# Changes to a minibinder against a GlxA family transcriptional regulator

The target was a Sphingomonadales GlxA family transcriptional regulator with an amidase domain, possibly represented here by a single domain.

Target sequence: MLGNLSEPLHVAELARMCRLSPAYFVRAFANTVGVAPYAWFLGRRVARAQFLLANSELPLAQIALDCGFSDQAHFTNAFGKAVGTTPARWRKHAERS

Starting binder: SVRGELEKLRGQLRATIAEIEAIEPKSDDDKLVVSAVLGGAQYILARVEALLADPNISSPANVAATEKSQKQYSALRVFVRLAQERVRENN

Predicted structure:
Amino acid sequence: MLGNLSEPLHVAELARMCRLSPAYFVRAFANTVGVAPYAWFLGRRVARAQFLLANSELPLAQIALDCGFSDQAHFTNAFGKAVGTTPARWRKHAERS
Amino acid sequence: SVRGELEKLRGQLRATIAEIEAIEPKSDDDKLVVSAVLGGAQYILARVEALLADPNISSPANVAATEKSQKQYSALRVFVRLAQERVRENN
Repeated sequence: MLGNLSEPLHVAELARMCRLSPAYFVRAFANTVGVAPYAWFLGRRVARAQFLLANSELPLAQIALDCGFSDQAHFTNAFGKAVGTTPARWRKHAERS
Repeated sequence: SVRGELEKLRGQLRATIAEIEAIEPKSDDDKLVVSAVLGGAQYILARVEALLADPNISSPANVAATEKSQKQYSALRVFVRLAQERVRENN
């Protein structure tokens, strides 16, 4: 997809379809970035959590709720699977960075 | 250097997220579009921050991941522009 952006007809058609179809936009963006839309919505919540962990003193339970997780246990499990360590351990390493 | 490239990319992504957060979509369709580019930008930023935190930042795997993140950022910029234009035309 990205390789065709230099051709006027392909670029114009991409822009037209993105304007007319939000579903097309999301799928084209996902394919271009290489991440399924569902996966990055979870990744967006984890990324927000990483920011709050590094830049605030909010309790983990509050960060979980602020980032749209149902509770701290759900947050800790999802964060661990996505990042490879717990939110508490990650915060400690981020403070040392 | 790899670290210098990642620090530059981190700054670019933070600025880009601020640009996306400034978009004011009114329709549900435009909100979906803006949410997608915001989520993608935040995903890429999370990857860049994880690479910066990796003690083996100059490993071949991390060099490849840095290059991938740079390409993902370039693609992101195209779609942020398209999202801005879509919202401007619809408002």

All structures and effects on binding below came from computational prediction, not laboratory measurement.

## L76Y and L82D

In the binder's third helix, Leu76 rested against the target's Phe29, and Leu82 against its Ala15, Cys18 and Phe25. In silico, L76Y with L82D lowered affinity for the target. The mutant could not be placed reliably. Burying a charged aspartate among nonpolar side chains was probably costly, though the tyrosine may have contributed. The starting binder remained the parent sequence.

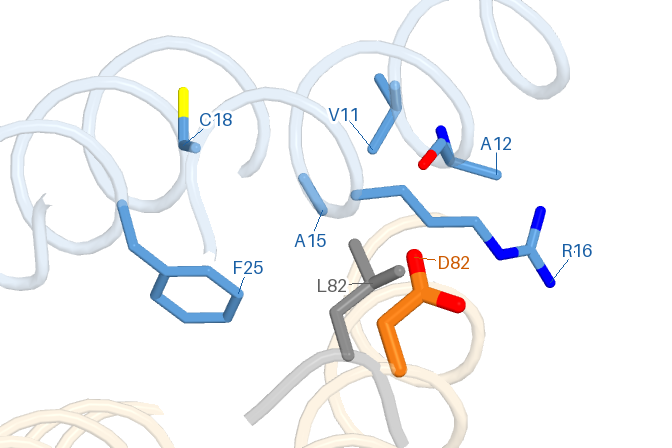
L82D near target Ala15, Cys18 and Phe25, with the old side chain gray, the new one orange and target residues blue. The close-ups each come from a single predicted structure, whose polar contacts are dashed; the text counts only contacts that most of the models share.

## Q42M and Q72K

Binder Gln42, in the second helix, had no consistent partner, while Gln72, in the third, touched target Val33 and hydrogen-bonded to its backbone. The predicted effect of Q42M and Q72K on binding was neutral, and neither was kept. Met42 found no partner either. Lys72 stayed against Val33 and bonded to the backbone of target Gly34 instead, apparently an even trade.

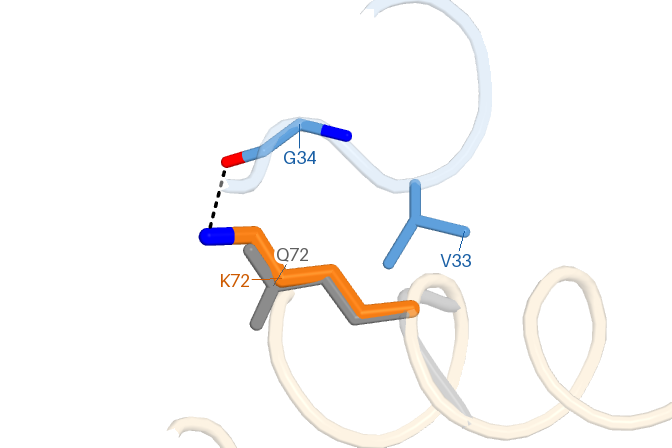
Q72K beside target Val33 and Gly34, with the old binder superimposed on the new pose.

## A75L and L82A

Binder Ala75, in the third helix, grazed target Leu2 and Thr32, while Leu82 covered the patch around target Cys18. Put simply, A75L with L82A made the binder stick less tightly in the model. No dependable pose emerged. Alanine may have left the patch uncovered, or the leucine at 75 may have lacked room.

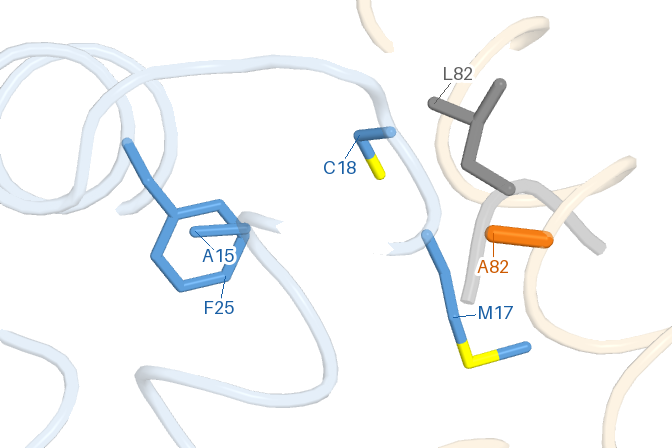
L82A near target Ala15, Met17, Cys18 and Phe25.

## G40F and F79V

Gly40, in the binder's second helix, only brushed target Phe29. Phe79, in its third, nestled among target Phe25, Ala28, Phe29 and Thr32. Our model estimated that G40F with F79V diminished binding. The mutant's placement was uncertain. Valine probably underfilled the aromatic pocket, and a ring replacing glycine could have crowded the interface.

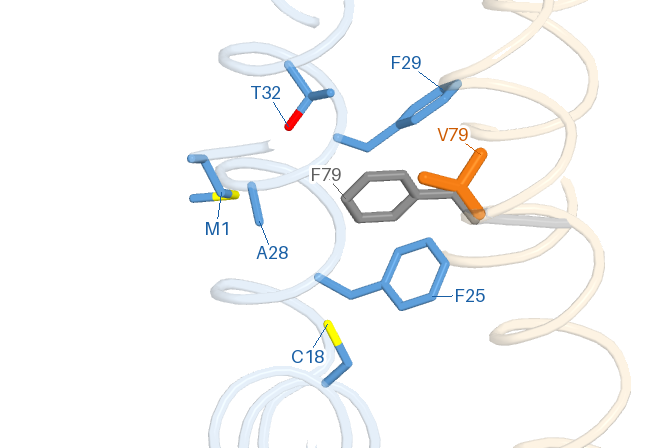
F79V near target Phe25, Ala28, Phe29 and Thr32, with the mutant overlaid on the earlier pose.

## G39Y and F79Y

Gly39, in the binder's second helix, had no lasting contact, whereas Phe79 filled the pocket by target Phe25 and Phe29. With G39Y and F79Y in place, the target was predicted to be engaged about as well as by the parent sequence, which was retained. The pose shifted, and Tyr39 met target Trp40 and Phe41. Tyr79 kept the old ring's contacts and added hydrogen bonds to target Thr32 and the Ala28 backbone. These may merely have repaid the cost of burying a hydroxyl.

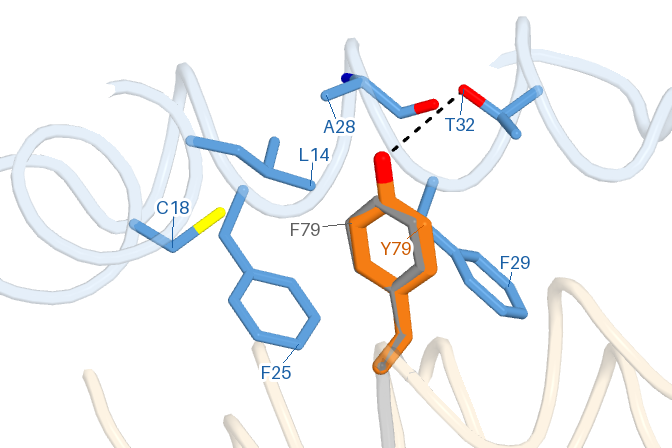
F79Y among target Phe25, Ala28, Phe29 and Thr32, with the old binder superimposed on the new pose.

## Q72R and F79R

Binder Gln72 bonded to the backbone of target Val33, and Phe79 occupied the aromatic pocket. In silico, Q72R with F79R sharply lowered affinity. No credible complex was found. Since a positive charge at 72 had been tolerated as lysine, arginine in the nonpolar pocket was the likelier cause.

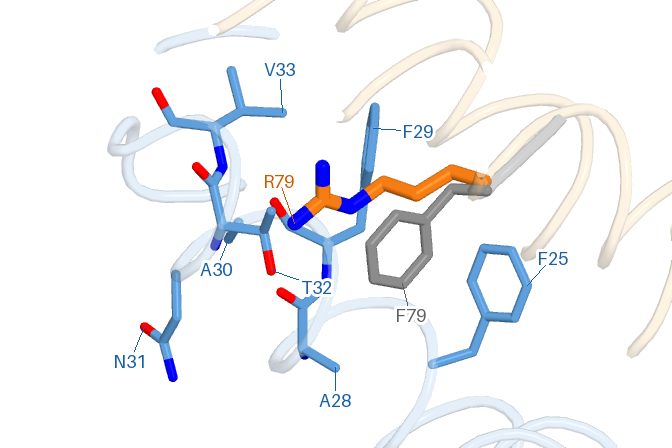
F79R near target Phe25, Phe29 and Thr32, with the mutant overlaid on the earlier pose.

## L38F and F79E

Leu38, in the binder's second helix, had no regular partner, while Phe79 lay against target Phe25 and Phe29. The computed effect of L38F and F79E on binding was strongly detrimental. The pose was again unresolved, suggesting that the pocket suited a negative charge no better than a positive one, although L38F was not tested separately.

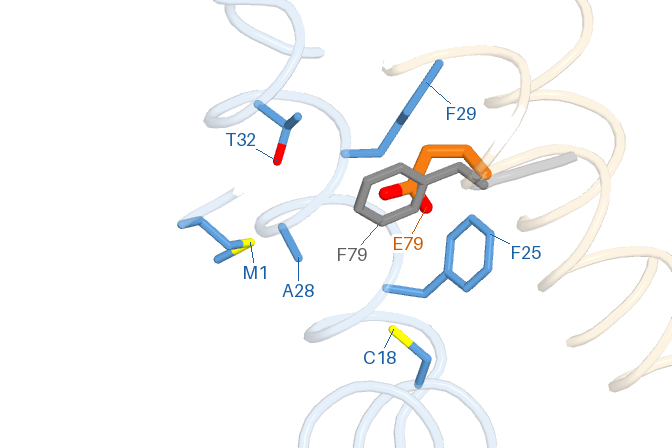
F79E near target Phe25, Ala28 and Phe29, with the mutant overlaid on the earlier pose.

## A46I and V78L

Ala46, in the binder's second helix, made no steady contact, and Val78, in its third, touched target Leu5. Put simply, A46I with V78L made the binder stick much more tightly in the model, and this mutant became the parent sequence. Ile46 reached target Gly43, Val46, Ala82 and Val83, while Leu78 stayed on Leu5. Binder Ala36, Leu38 and Gln42 also gained contacts with target Trp40, Arg44 and Ala47, respectively. Covering a second hydrophobic patch plausibly drove the gain, though the two changes were not separated.

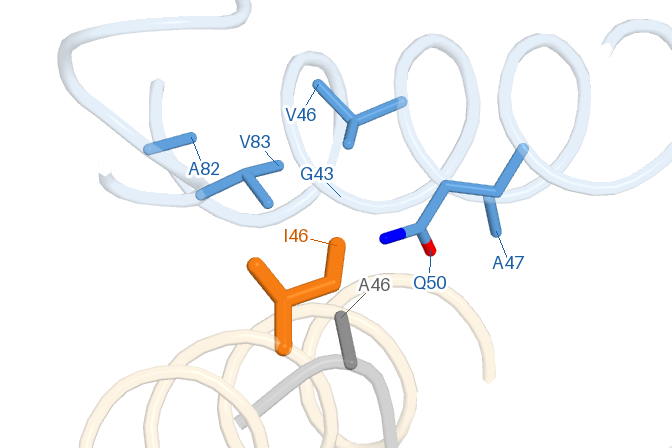
A46I among target Gly43, Val46, Ala82 and Val83.

## L32F and V33I

Early in the binder's second helix, Leu32 leaned on target Val26, and Val33 on target Pro22 and Phe25. Our model estimated that L32F with V33I boosted binding, and both were carried forward. The larger side chains kept the same partners and perhaps covered them more fully. That apparently outweighed contacts lost between binder Tyr43 and target Val35, and between binder Ile46 and target Gly43.

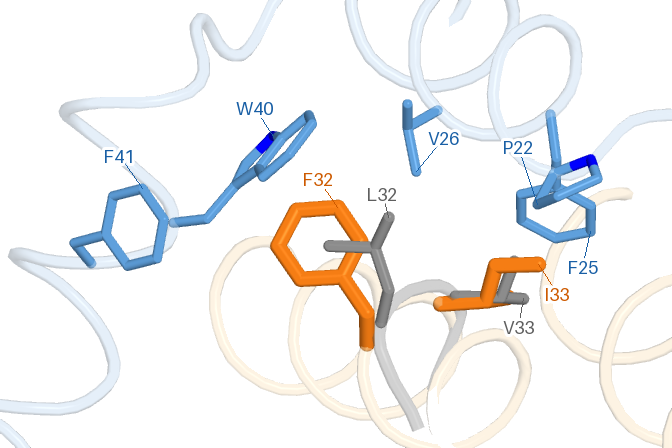
L32F and V33I near target Pro22, Phe25, Val26 and Trp40.

## I33W and G39R

Binder Ile33 sat on target Pro22 and Phe25, and Gly39 now skimmed target Ala39, Trp40, Gly43 and Arg44. With I33W and G39R in place, the target was predicted to be engaged far worse than by the parent sequence. The model settled on no clear pose. Tryptophan may have been too bulky, and the new arginine could have been crowded or repelled by target Arg44.

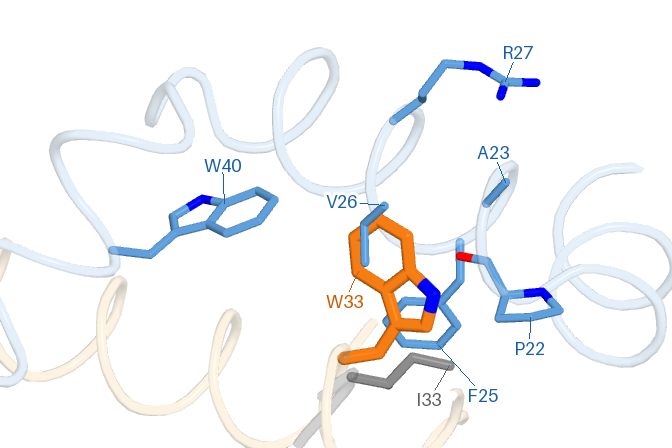
I33W near target Pro22, Phe25 and Val26, with the mutant overlaid on the earlier pose.

## Q42W and I44M

Binder Gln42 now lay along target Gly43, Arg44 and Ala47, while nearby Ile44 grazed target Val33 and Val35. In silico, Q42W with I44M greatly lowered affinity. Met44 reached Val33, but Trp42 retained only Ala47, and binder Arg47 lost its hydrogen bond to the backbone of target Ala82. The rigid indole probably followed the target's helix less well than glutamine had.

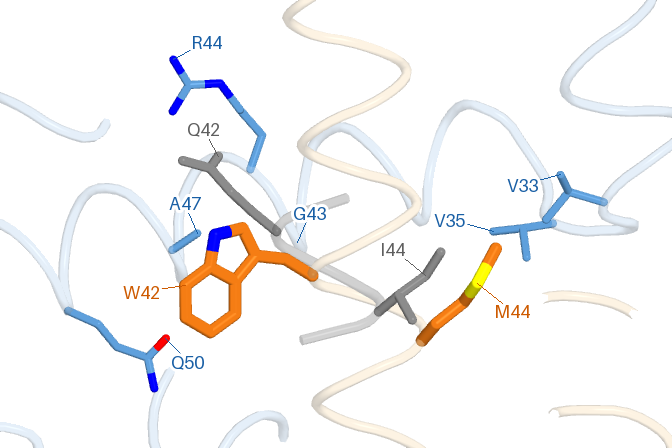
Q42W and I44M near target Val33, Val35, Gly43, Arg44 and Ala47.

## R47L and L82M

Arg47, in the binder's second helix, hydrogen-bonded to the backbone of target Lys81 and Ala82, and Leu82 touched target Ala15, Cys18 and Phe25. The predicted effect of R47L and L82M on binding was very unfavorable. Leu47, whose side chain cannot donate hydrogen bonds, lost contact. Met82 exchanged Ala15 for target Leu14, and binder Val37 and Ala83 came off Phe25. Both the missing polar anchor and the disturbed packing probably mattered.

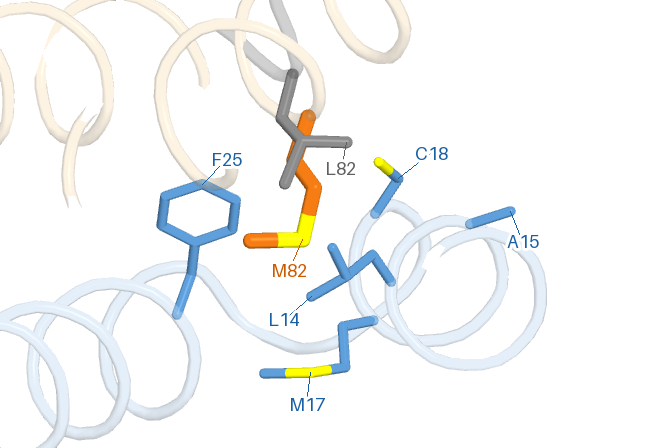
L82M near target Leu14, Ala15, Cys18 and Phe25.

## F32L and Q42M

Binder Phe32 rested on target Val26, and Gln42 on target Gly43, Arg44 and Ala47. Put simply, F32L with Q42M made the binder stick less tightly in the model. The restored Leu32 no longer held Val26, and Met42 kept only Arg44. Q42M had seemed harmless earlier, but glutamine then had no contacts to lose. Either change could have caused the decline.

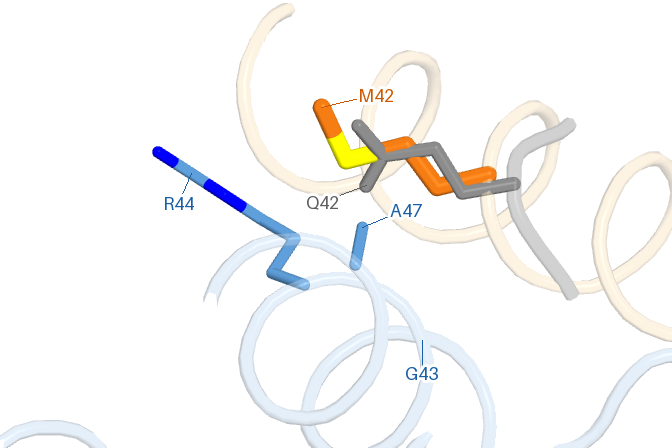
Q42M beside target Gly43, Arg44 and Ala47.

## G39T and F79Y

Binder Gly39 lay close to target Trp40 and Gly43, and Phe79's pocket now also included target Leu14 and Val33. Our model estimated that G39T with F79Y diminished binding severely. No trustworthy pose remained. Both positions had accepted tyrosine in the starting binder, so either branched threonine fitted poorly or the newer interface allowed less adjustment.

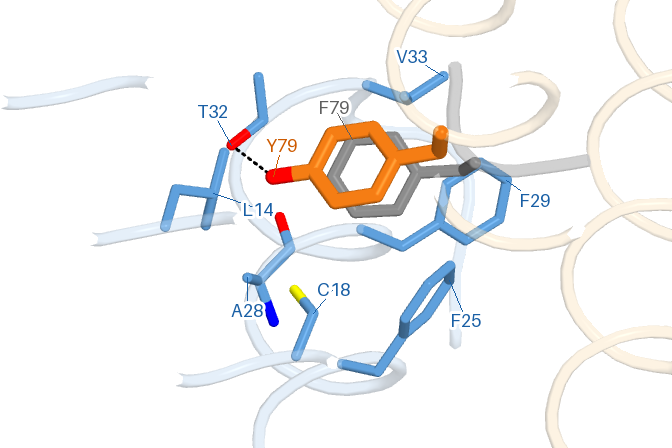
F79Y among target Leu14, Phe25, Phe29, Thr32 and Val33.

## L38Q and Q72Y

Binder Leu38 now pressed against target Arg44, and Gln72 still bonded to target Val33. With L38Q and Q72Y in place, modelled engagement was much poorer than with the parent sequence. Tyr72 preserved the backbone bond and added target Gly34, but Gln38 scarcely reached Arg44, and binder Arg47 lost its bond to target Lys81. Leucine may have suited the nonpolar stem of Arg44 better than glutamine did.

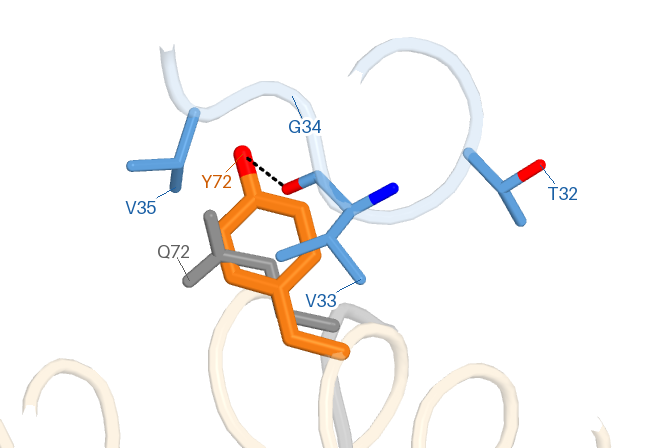
Q72Y beside target Thr32, Val33, Gly34 and Val35.

## L82Y and E89K

Binder Leu82 fitted against target Ala15, Cys18 and Phe25, while Glu89, late in the third helix, lightly touched target Arg19. In silico, L82Y with E89K lowered affinity. Tyr82 traded Ala15 for target Met17, Lys89 put a positive charge near Arg19, and binder Arg86 moved its backbone bond from Arg19 to target Leu20. Repulsion and an oversized ring were both plausible causes.

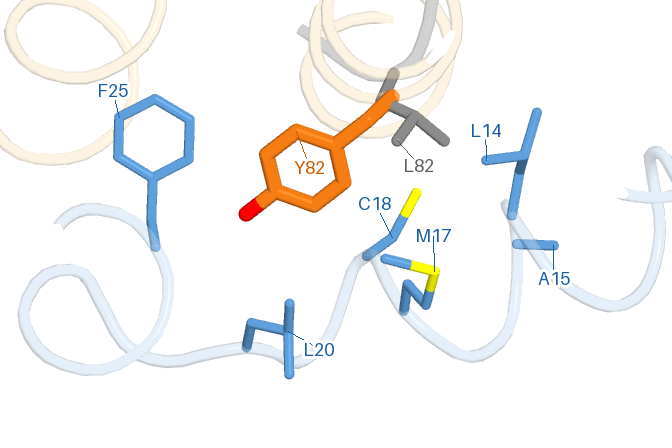
L82Y near target Ala15, Met17, Cys18 and Phe25.

## Y43F and I46D

In the binder's second helix, Tyr43 touched target Ala39, and Ile46 covered target Val46, Ala82 and Val83. The computed effect of Y43F and I46D on binding was highly detrimental. Phe43 moved to target Val35, Asp46 had no stable partner, and binder Ser35 and Leu38 let go of target Arg44. A carboxylate was probably unsuited to the hydrophobic patch, though the missing tyrosine hydroxyl could also have counted.

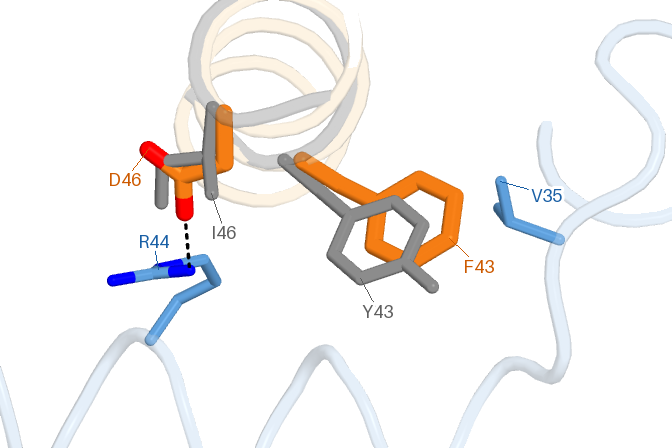
Y43F and I46D with target Val35 and Arg44, the old binder superimposed on the new pose.

## A36E and L82A

Ala36, in the binder's second helix, abutted target Trp40, and Leu82 spanned target Ala15, Cys18 and Phe25. Put simply, A36E with L82A made the binder stick far less tightly in the model. The pose moved: Glu36 lay on target Val26, Ala82 touched target Met17 and Phe25, and binder Ser35 and Leu38 left target Arg44. A longer, charged residue in one snug site and a shortened one in another probably unseated the helices.

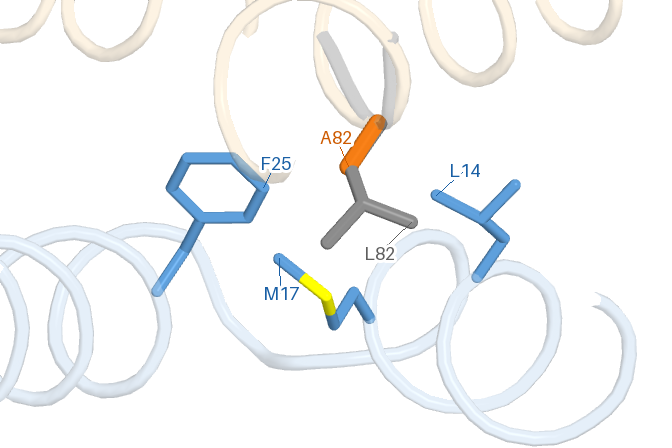
L82A near target Leu14, Met17 and Phe25, with the old binder superimposed on the new pose.

## I44V and A53L

Binder Ile44 only grazed target Val33 and Val35, and Ala53, further along the second helix, had no consistent contact. Our model estimated that I44V with A53L boosted binding, and both were kept. Val44 still brushed Val35, while Leu53 reached Thr85 in a target loop. Extending the interface edge was the likelier benefit, though neither change was tested alone.

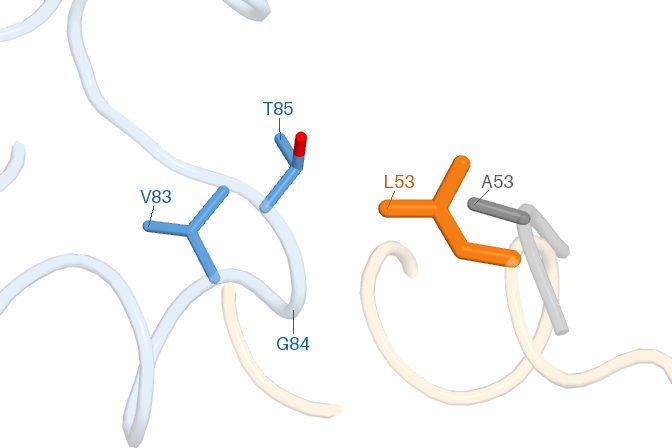
A53L beside target Val83, Gly84 and Thr85.

## The resulting design

The best design combined L32F, V33I, I44V, A46I, A53L and V78L. It had a confidently modelled interface and was predicted to bind far better than the starting binder.

Final binder: SVRGELEKLRGQLRATIAEIEAIEPKSDDDKFIVSAVLGGAQYVLIRVEALLLDPNISSPANVAATEKSQKQYSALRLFVRLAQERVRENN

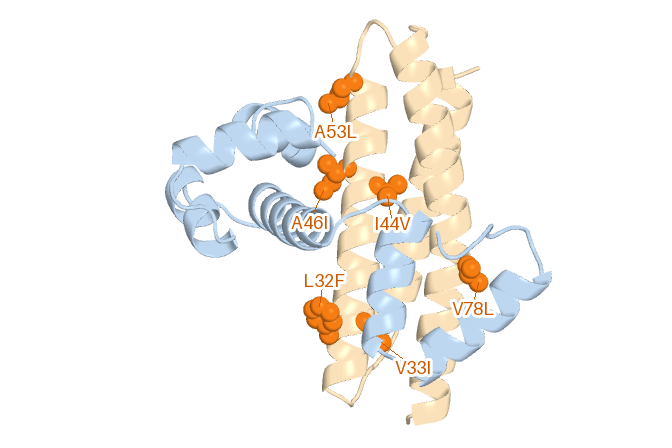
The final complex, with the target pale blue, the binder pale orange and side chains differing from the start as orange spheres.

## What this target wants from a binder

Changes always came in pairs, so preferences at single positions were inferences. The predictions favored hydrophobic coverage of two target patches. The first, around Phe25 and Phe29, took an aromatic ring at binder position 79, leucines at 76 and 82, and phenylalanine and isoleucine at 32 and 33. The second, around target Val46, Ala82 and Val83, took isoleucine at binder position 46, with leucine at 53 extending to target Thr85. Between them, the favored binder kept a small Ala36 against target Trp40, Leu38 against target Arg44, and Gln42 along target Gly43 and Ala47.

Polar residues served at the rim, where binder Arg47, Gln72 and Arg86 hydrogen-bonded to the target's backbone and Ser35 to its Arg44.

The predictions disfavored mutants with charges at binder positions 36, 46, 79 or 82, tryptophan at 33 or 42, or lysine facing target Arg19. Every mutant that replaced binder Leu82 or Arg47 was also predicted to bind less well.